# Mutating a helical minibinder against the ferredoxin-type protein NapF

The target was NapF, a ferredoxin-type protein from Kistimonas, and the sequence used may represent one domain of it.

Target sequence: MSQEELASPARRAFFRRFALKEETIEIPESDSPRPPWARNNREFLALCDSCHMCIDACPERILRASDESHAALQGKPVLNIDYGYCTFCAECVSVCPTGALDSQKGYASLPLRPTLTTRCQAEMGMACNLCAEACSKDAITADGLSAPVIQTDSCNGCGACAFSCLSSTIKMTRISNT

The binder was a helical miniprotein of 72 residues.

Starting binder sequence: QRLRELASRYLEEAESEGASEDLEAEFLYLVEKILERYENSPYFSEERAIKQLEKLKEIFEEAVEEERRRRQ

The site on the target combined short helical segments with loops. Its apolar side chains included Met124, Met126, Leu130, Phe163 and Leu166, alongside the more polar Arg64, Asp82, Tyr83, Gln121 and Ser167.

All structures and effects on binding described here were computed, and none was measured. Each candidate was made from, and compared with, the best design so far, called the template. The first template was the starting binder, which could not be placed on the target with confidence.

## The binder's second and third helices and their connecting loop

The first candidate combined L23T, in the second helix, with Q52I, in the third, and was predicted to impair binding. One mutation removed apolar surface and the other added it, but without a reliable model of either complex, the loss could not be traced to one of them.

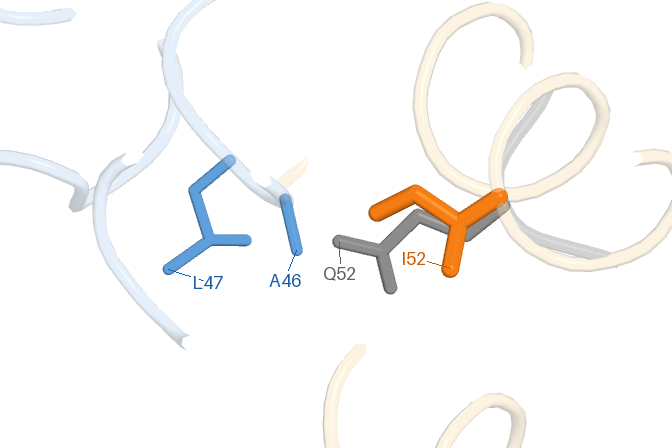
Q52I near target Ala46 and Leu47, with the old binder superimposed on the new pose; in all close-ups the old side chain is gray, the new one orange and target residues blue. These views use one predicted model apiece and draw its polar contacts as dashes; the text goes by what most predictions agree on, which may be fewer bonds.

I59V, in the third helix, was also expected to hurt. Valine keeps the branched shape of isoleucine but is one carbon smaller. The binder's position remained uncertain, so no particular contact accounted for the result.

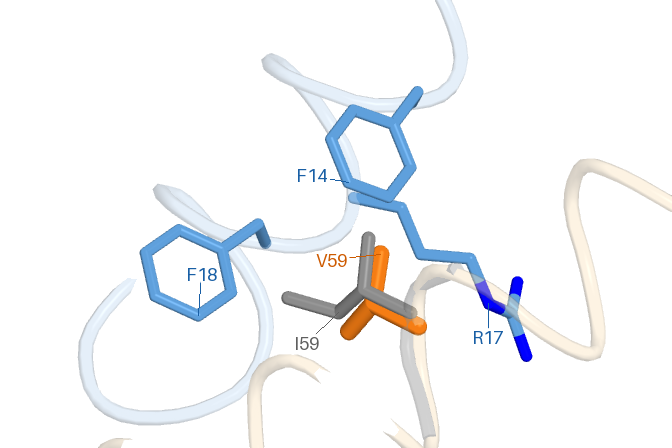
I59V near target Phe14, Arg17 and Phe18, with the old binder superimposed on the new pose.

Y29V, in the second helix, left predicted binding about the same. Exchanging an aromatic ring for a small aliphatic group did not settle the binder onto the target.

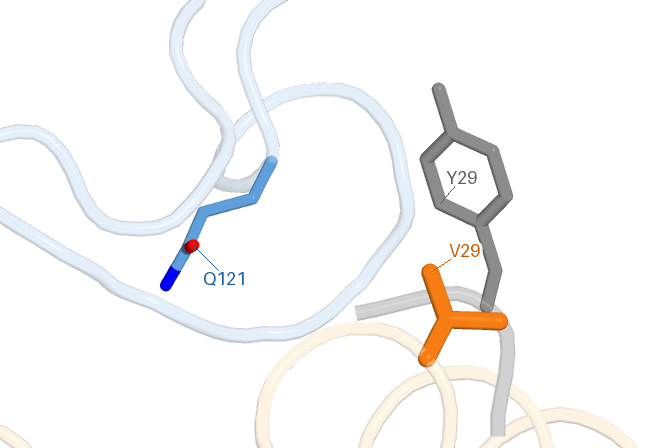
Y29V beside target Gln121.

In the connecting loop, S41N was likewise predicted to be neutral. Both side chains are small and polar, and neither had dependable contacts.

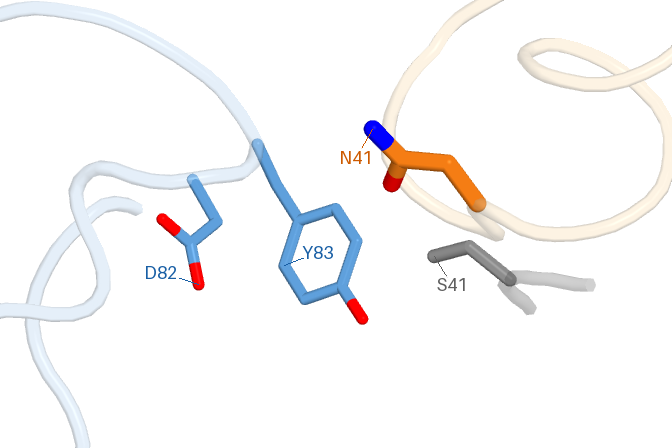
S41N beside target Asp82 and Tyr83.

Pairing K33A in the second helix with K55R in the third made no appreciable difference to predicted binding. One positive charge was removed and another retained, and the docking stayed ambiguous.

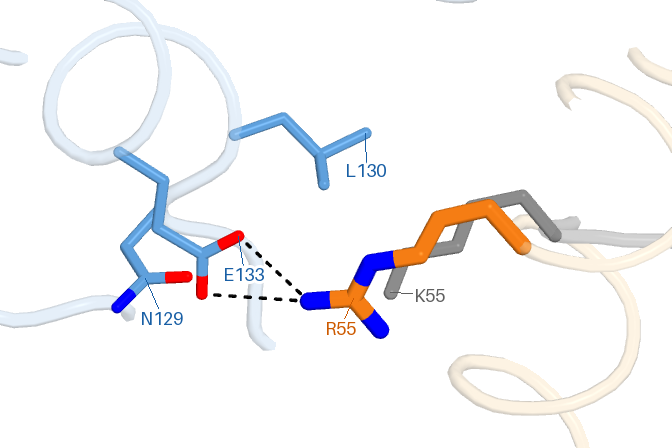
K55R beside target Asn129, Leu130 and Glu133.

Q52R and F60M, both in the third helix, were together predicted to impair binding. The pair added a charge and replaced a rigid ring with a flexible chain, but no trustworthy model showed which mattered.

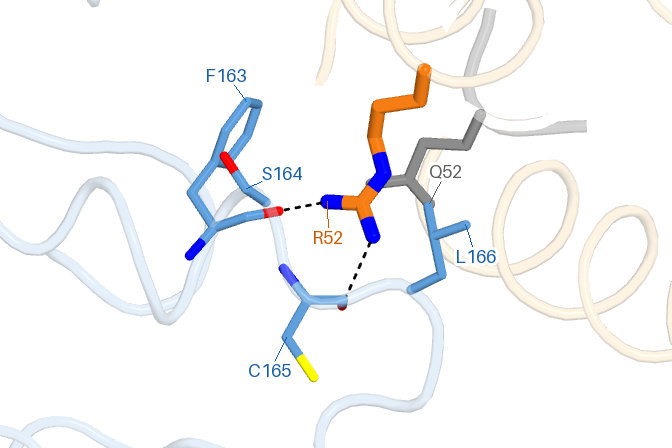
Q52R beside target Phe163, Ser164, Cys165 and Leu166.

L56N, in the same helix, was expected neither to help nor to hurt. Unlike the leucine, the asparagine could be located at an interface, resting against target Met126 and Ala127 and hydrogen bonding to the Ala127 backbone. These contacts brought no net gain, and the starting binder remained the template.

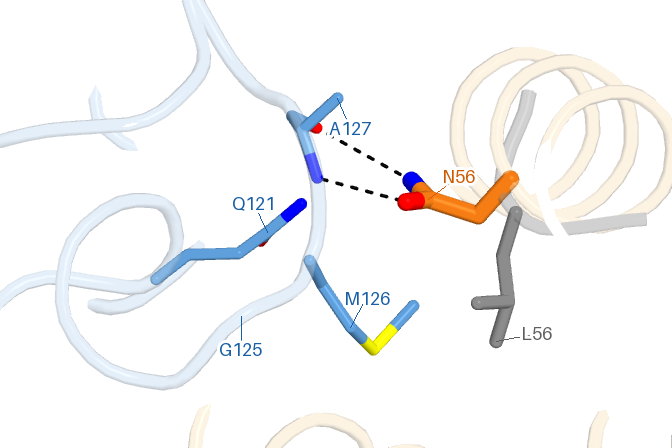
L56N near target Gln121, Gly125, Met126 and Ala127, with the old binder superimposed on the new pose.

## The second helix and the target's methionines

The next candidate carried E26Y in the second helix and S41W in the loop, and its predicted binding was essentially unchanged. Two large aromatic groups were not enough to define how the binder sat.

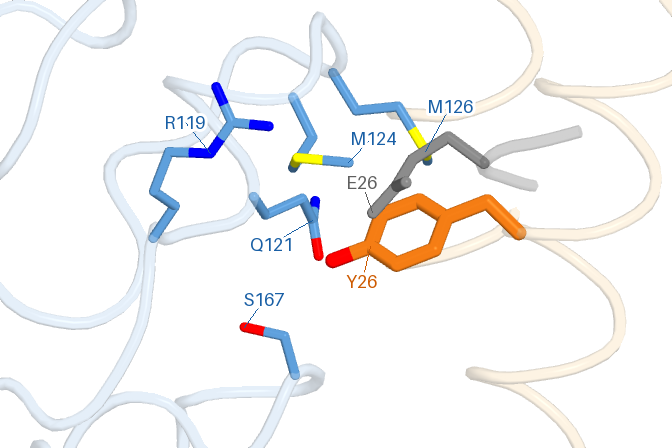
E26Y beside target Arg119, Gln121, Met124, Met126 and Ser167.

E26V was predicted to improve binding greatly, and this candidate became the template. The complex could now be modelled with confidence, with binder Val26 nestled against target Met124 and Met126. Methionines offer a pliable, apolar surface that suits a compact hydrocarbon, whereas a glutamate there would have to shed water without gaining a charged partner. Tyrosine had not achieved this in the preceding pair, which suggested that size mattered as well as the loss of charge.

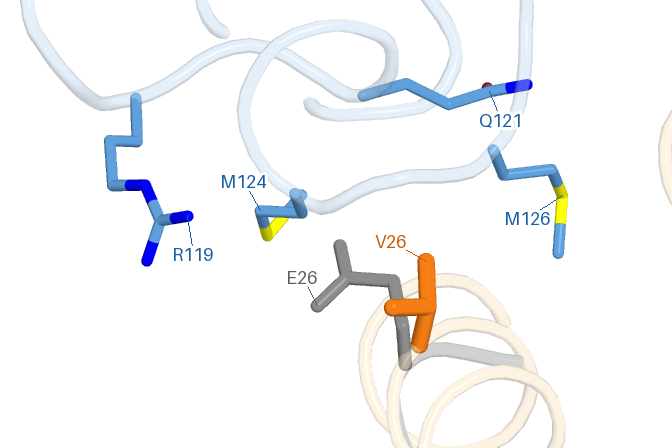
E26V beside target Arg119, Gln121, Met124 and Met126.

At the same position, V26R was expected to hurt severely. The arginine still reached both methionines, and binder Phe44 gained contact with target Phe163. However, binder Tyr29 lost target Met124, and binder Tyr43 lost target Tyr83. A long, charged side chain probably fitted this apolar patch poorly and disturbed the neighbouring packing, so Val26 was kept.

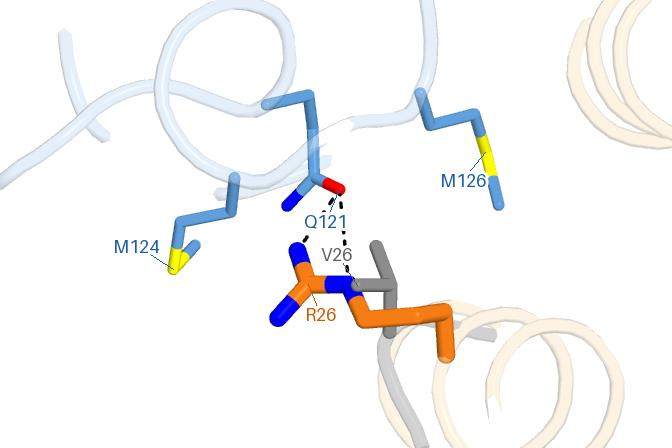
V26R beside target Gln121, Met124 and Met126.

L23P, a turn earlier in the helix, was predicted to impair binding sharply. Leu23 had lain against target Met126, but with proline the binder could no longer be placed reliably. Proline lacks both leucine's reach and the backbone amide hydrogen used in helical hydrogen bonds, so lost packing and a distorted helix were both plausible causes.

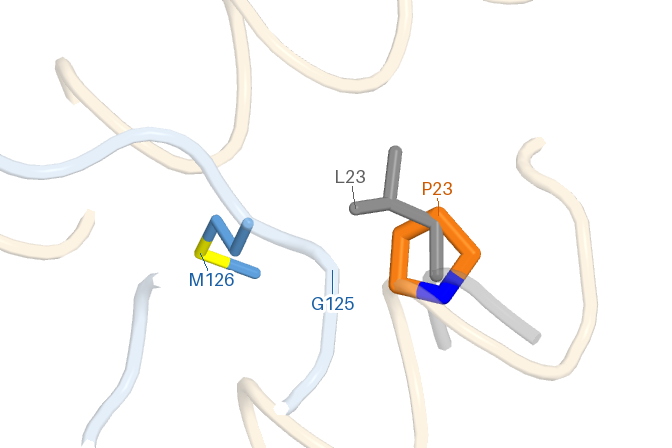
L23P beside target Gly125 and Met126.

## Around target Tyr83, Phe163 and Leu166

The loop mutation S41V had little effect on predicted binding. Ser41 had touched target Tyr83, whereas the valine met Asp82. Elsewhere, binder Leu30 reached target Leu166, binder Lys55 reached target Leu130, and binder Arg37 formed a hydrogen bond to the target's Phe163 backbone. The extra contacts did not amount to an advantage, and the mutation was not retained.

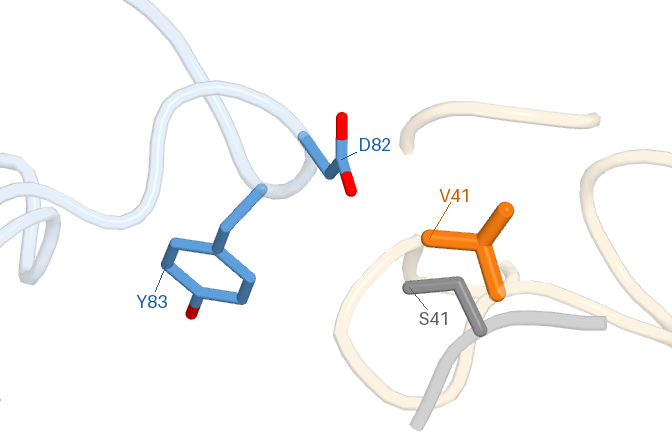
S41V beside target Asp82 and Tyr83.

Q52S, in the third helix, was also predicted to leave binding much as it was. Gln52 had hydrogen bonded to the backbone of target Phe163 and leaned on Leu166, while the shorter serine only grazed Leu166. That hydrogen bond therefore appeared dispensable in this template, at least with a small polar replacement. Gln52 nonetheless stayed.

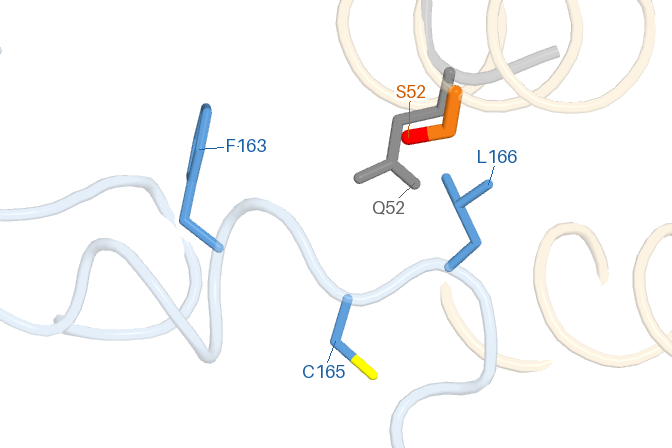
Q52S beside target Phe163, Cys165 and Leu166.

L30T, in the second helix, was expected to help and was carried into the template. Leu30 had contacted target Gln121 and Ser167, whereas threonine kept Ser167 and exchanged Gln121 for Leu166. Its small side chain, bearing both a methyl and a hydroxyl group, may have suited this boundary between apolar and polar surface. Binder Lys55 also gained contact with target Leu130, although that had happened with S41V without benefit.

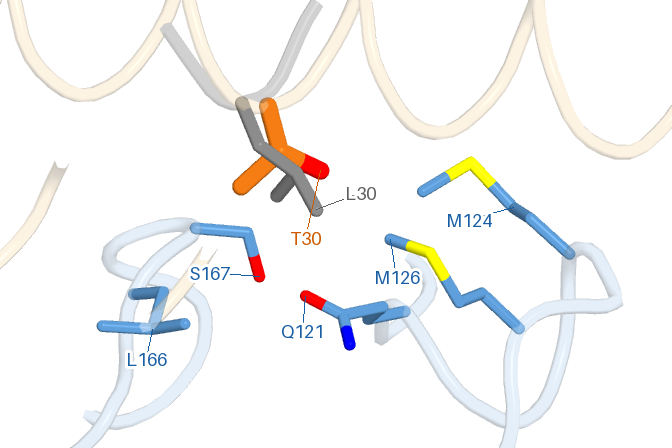
L30T beside target Gln121, Met124, Met126, Leu166 and Ser167.

## The flanks of the interface and the third helix

Y43E in the loop and A63N in the third helix together produced no clear change in predicted binding. Tyr43 had rested on target Asn80 and Tyr83, and the glutamate retained only Tyr83. Ala63 had just brushed target Met126, whereas the asparagine lay against Met126 and Ala127 and hydrogen bonded to the Ala127 backbone. The separate effects could not be resolved, and neither mutation was kept.

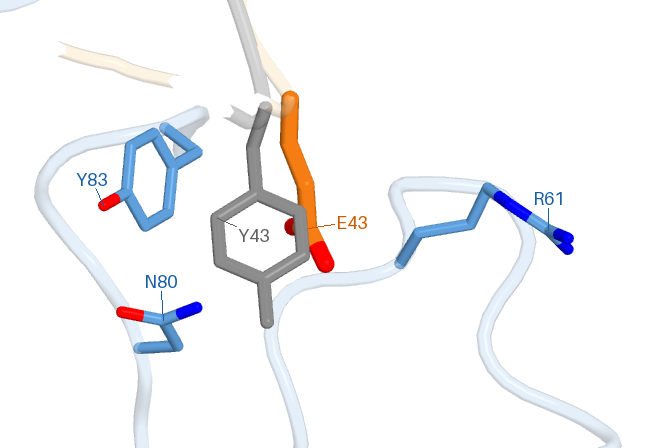
Y43E near target Arg61, Asn80 and Tyr83, with the old binder superimposed on the new pose.

R48M and K55I, both in the third helix, were jointly predicted to improve binding, and both entered the template. Position 48 moved from target Phe163 to Tyr83, and position 55 from Leu130 to Leu166. Binder Arg37 gained a hydrogen bond to the backbone of target Asp82, while binder Tyr43 lost Asn80. Replacing two charged side chains with apolar ones probably made it easier to bury an aromatic ring and a leucine, but neither mutation was tested alone.

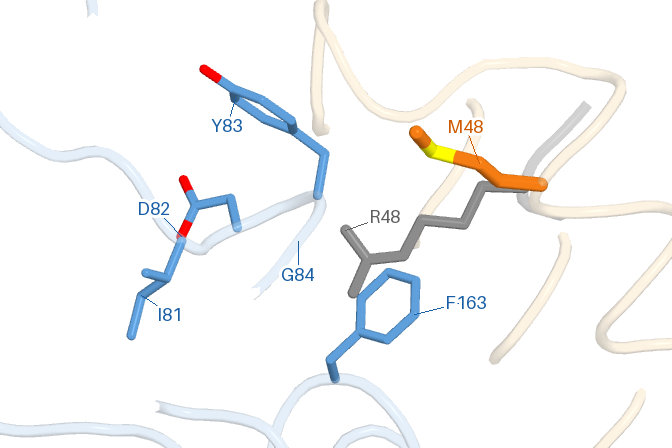
R48M beside target Ile81, Asp82, Tyr83, Gly84 and Phe163.

Q52M was expected to hurt substantially. Glutamine's hydrogen bond to the Phe163 backbone and its contact with Leu166 both vanished, the methionine found no consistent partner, and the binder adopted a different pose. Since serine had been tolerated in an earlier template, the missing bond was probably not the whole explanation. A long side chain may be acceptable beside the target backbone only if it can pair with it.

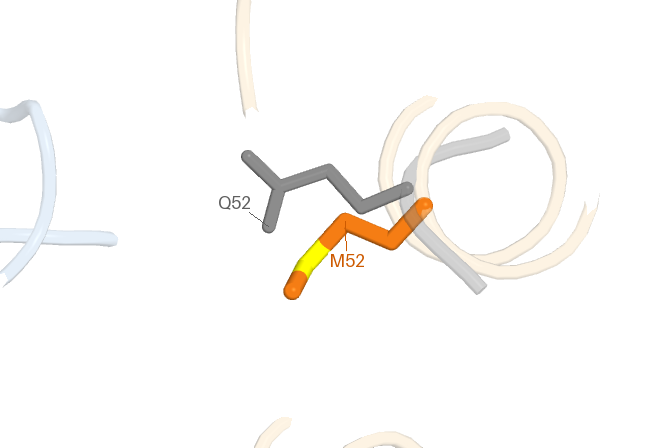
Q52M with the old binder superimposed on the new pose and no target residue close enough to be drawn.

A63N, this time alone, was predicted to impair binding strongly. As before, the asparagine replaced a glancing contact with packing against target Met126 and Ala127 and a hydrogen bond to the Ala127 backbone. Binder Val26 also gained target Gln121, and binder Tyr43 regained Asn80. These contacts did not explain the loss. The same mutation had been tolerated alongside Y43E in the previous template, so its effect seemed to depend on context.

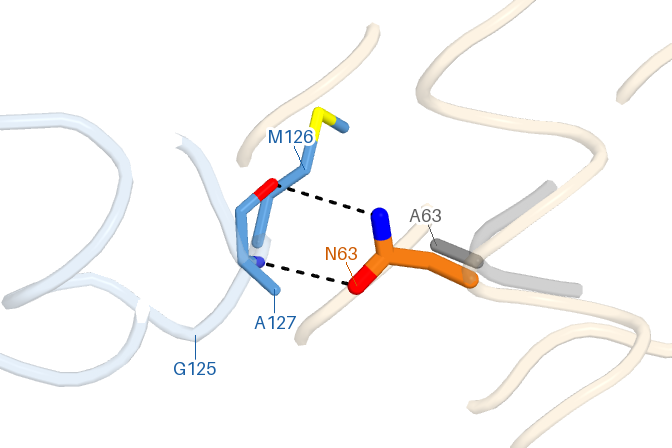
A63N beside target Gly125, Met126 and Ala127.

## The assembled interface

The best design overall carried E26V, L30T, R48M and K55I. Its interface was modelled with confidence, and it was predicted to bind far better than the starting binder.

Final binder sequence: QRLRELASRYLEEAESEGASEDLEAVFLYTVEKILERYENSPYFSEEMAIKQLEILKEIFEEAVEEERRRRQ

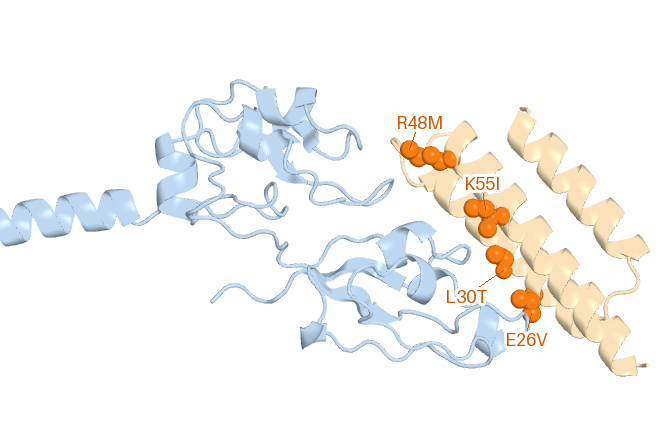
The final complex, with the target pale blue, the binder pale orange and the side chains that differ from the start as orange spheres.

The predictions favored a binder that covered the target's methionines with apolar side chains. Compact Val26, the largest single gain, met both Met124 and Met126. Binder Tyr29 also covered Met124, while binder Leu23, Ile59 and Phe60 gathered around Met126, with Ile59 extending to Leu130. Target Leu166 formed a second centre, surrounded by binder Thr30, Gln52, Ile55 and Leu56. Here the predictions preferred small, partly polar threonine to leucine at position 30, and favored apolar residues at 55 and 48 as a pair, with Met48 resting on target Tyr83.

Polar and aromatic residues completed the modelled interface. Binder Arg37 hydrogen bonded to the backbone of target Asp82 and Phe163, and binder Gln52 to that of Phe163, although serine had been tolerated at 52. Binder Lys33 lay against target Ser167, and binder Tyr43 against target Arg64 and Tyr83.

The predictions disfavored charged side chains at binder position 26, proline at 23, methionine at 52 and, in the final template, asparagine at 63. Additional contacts or hydrogen bonds were not enough in themselves, and the models favored matching each side chain's size and polarity to the surface it covered.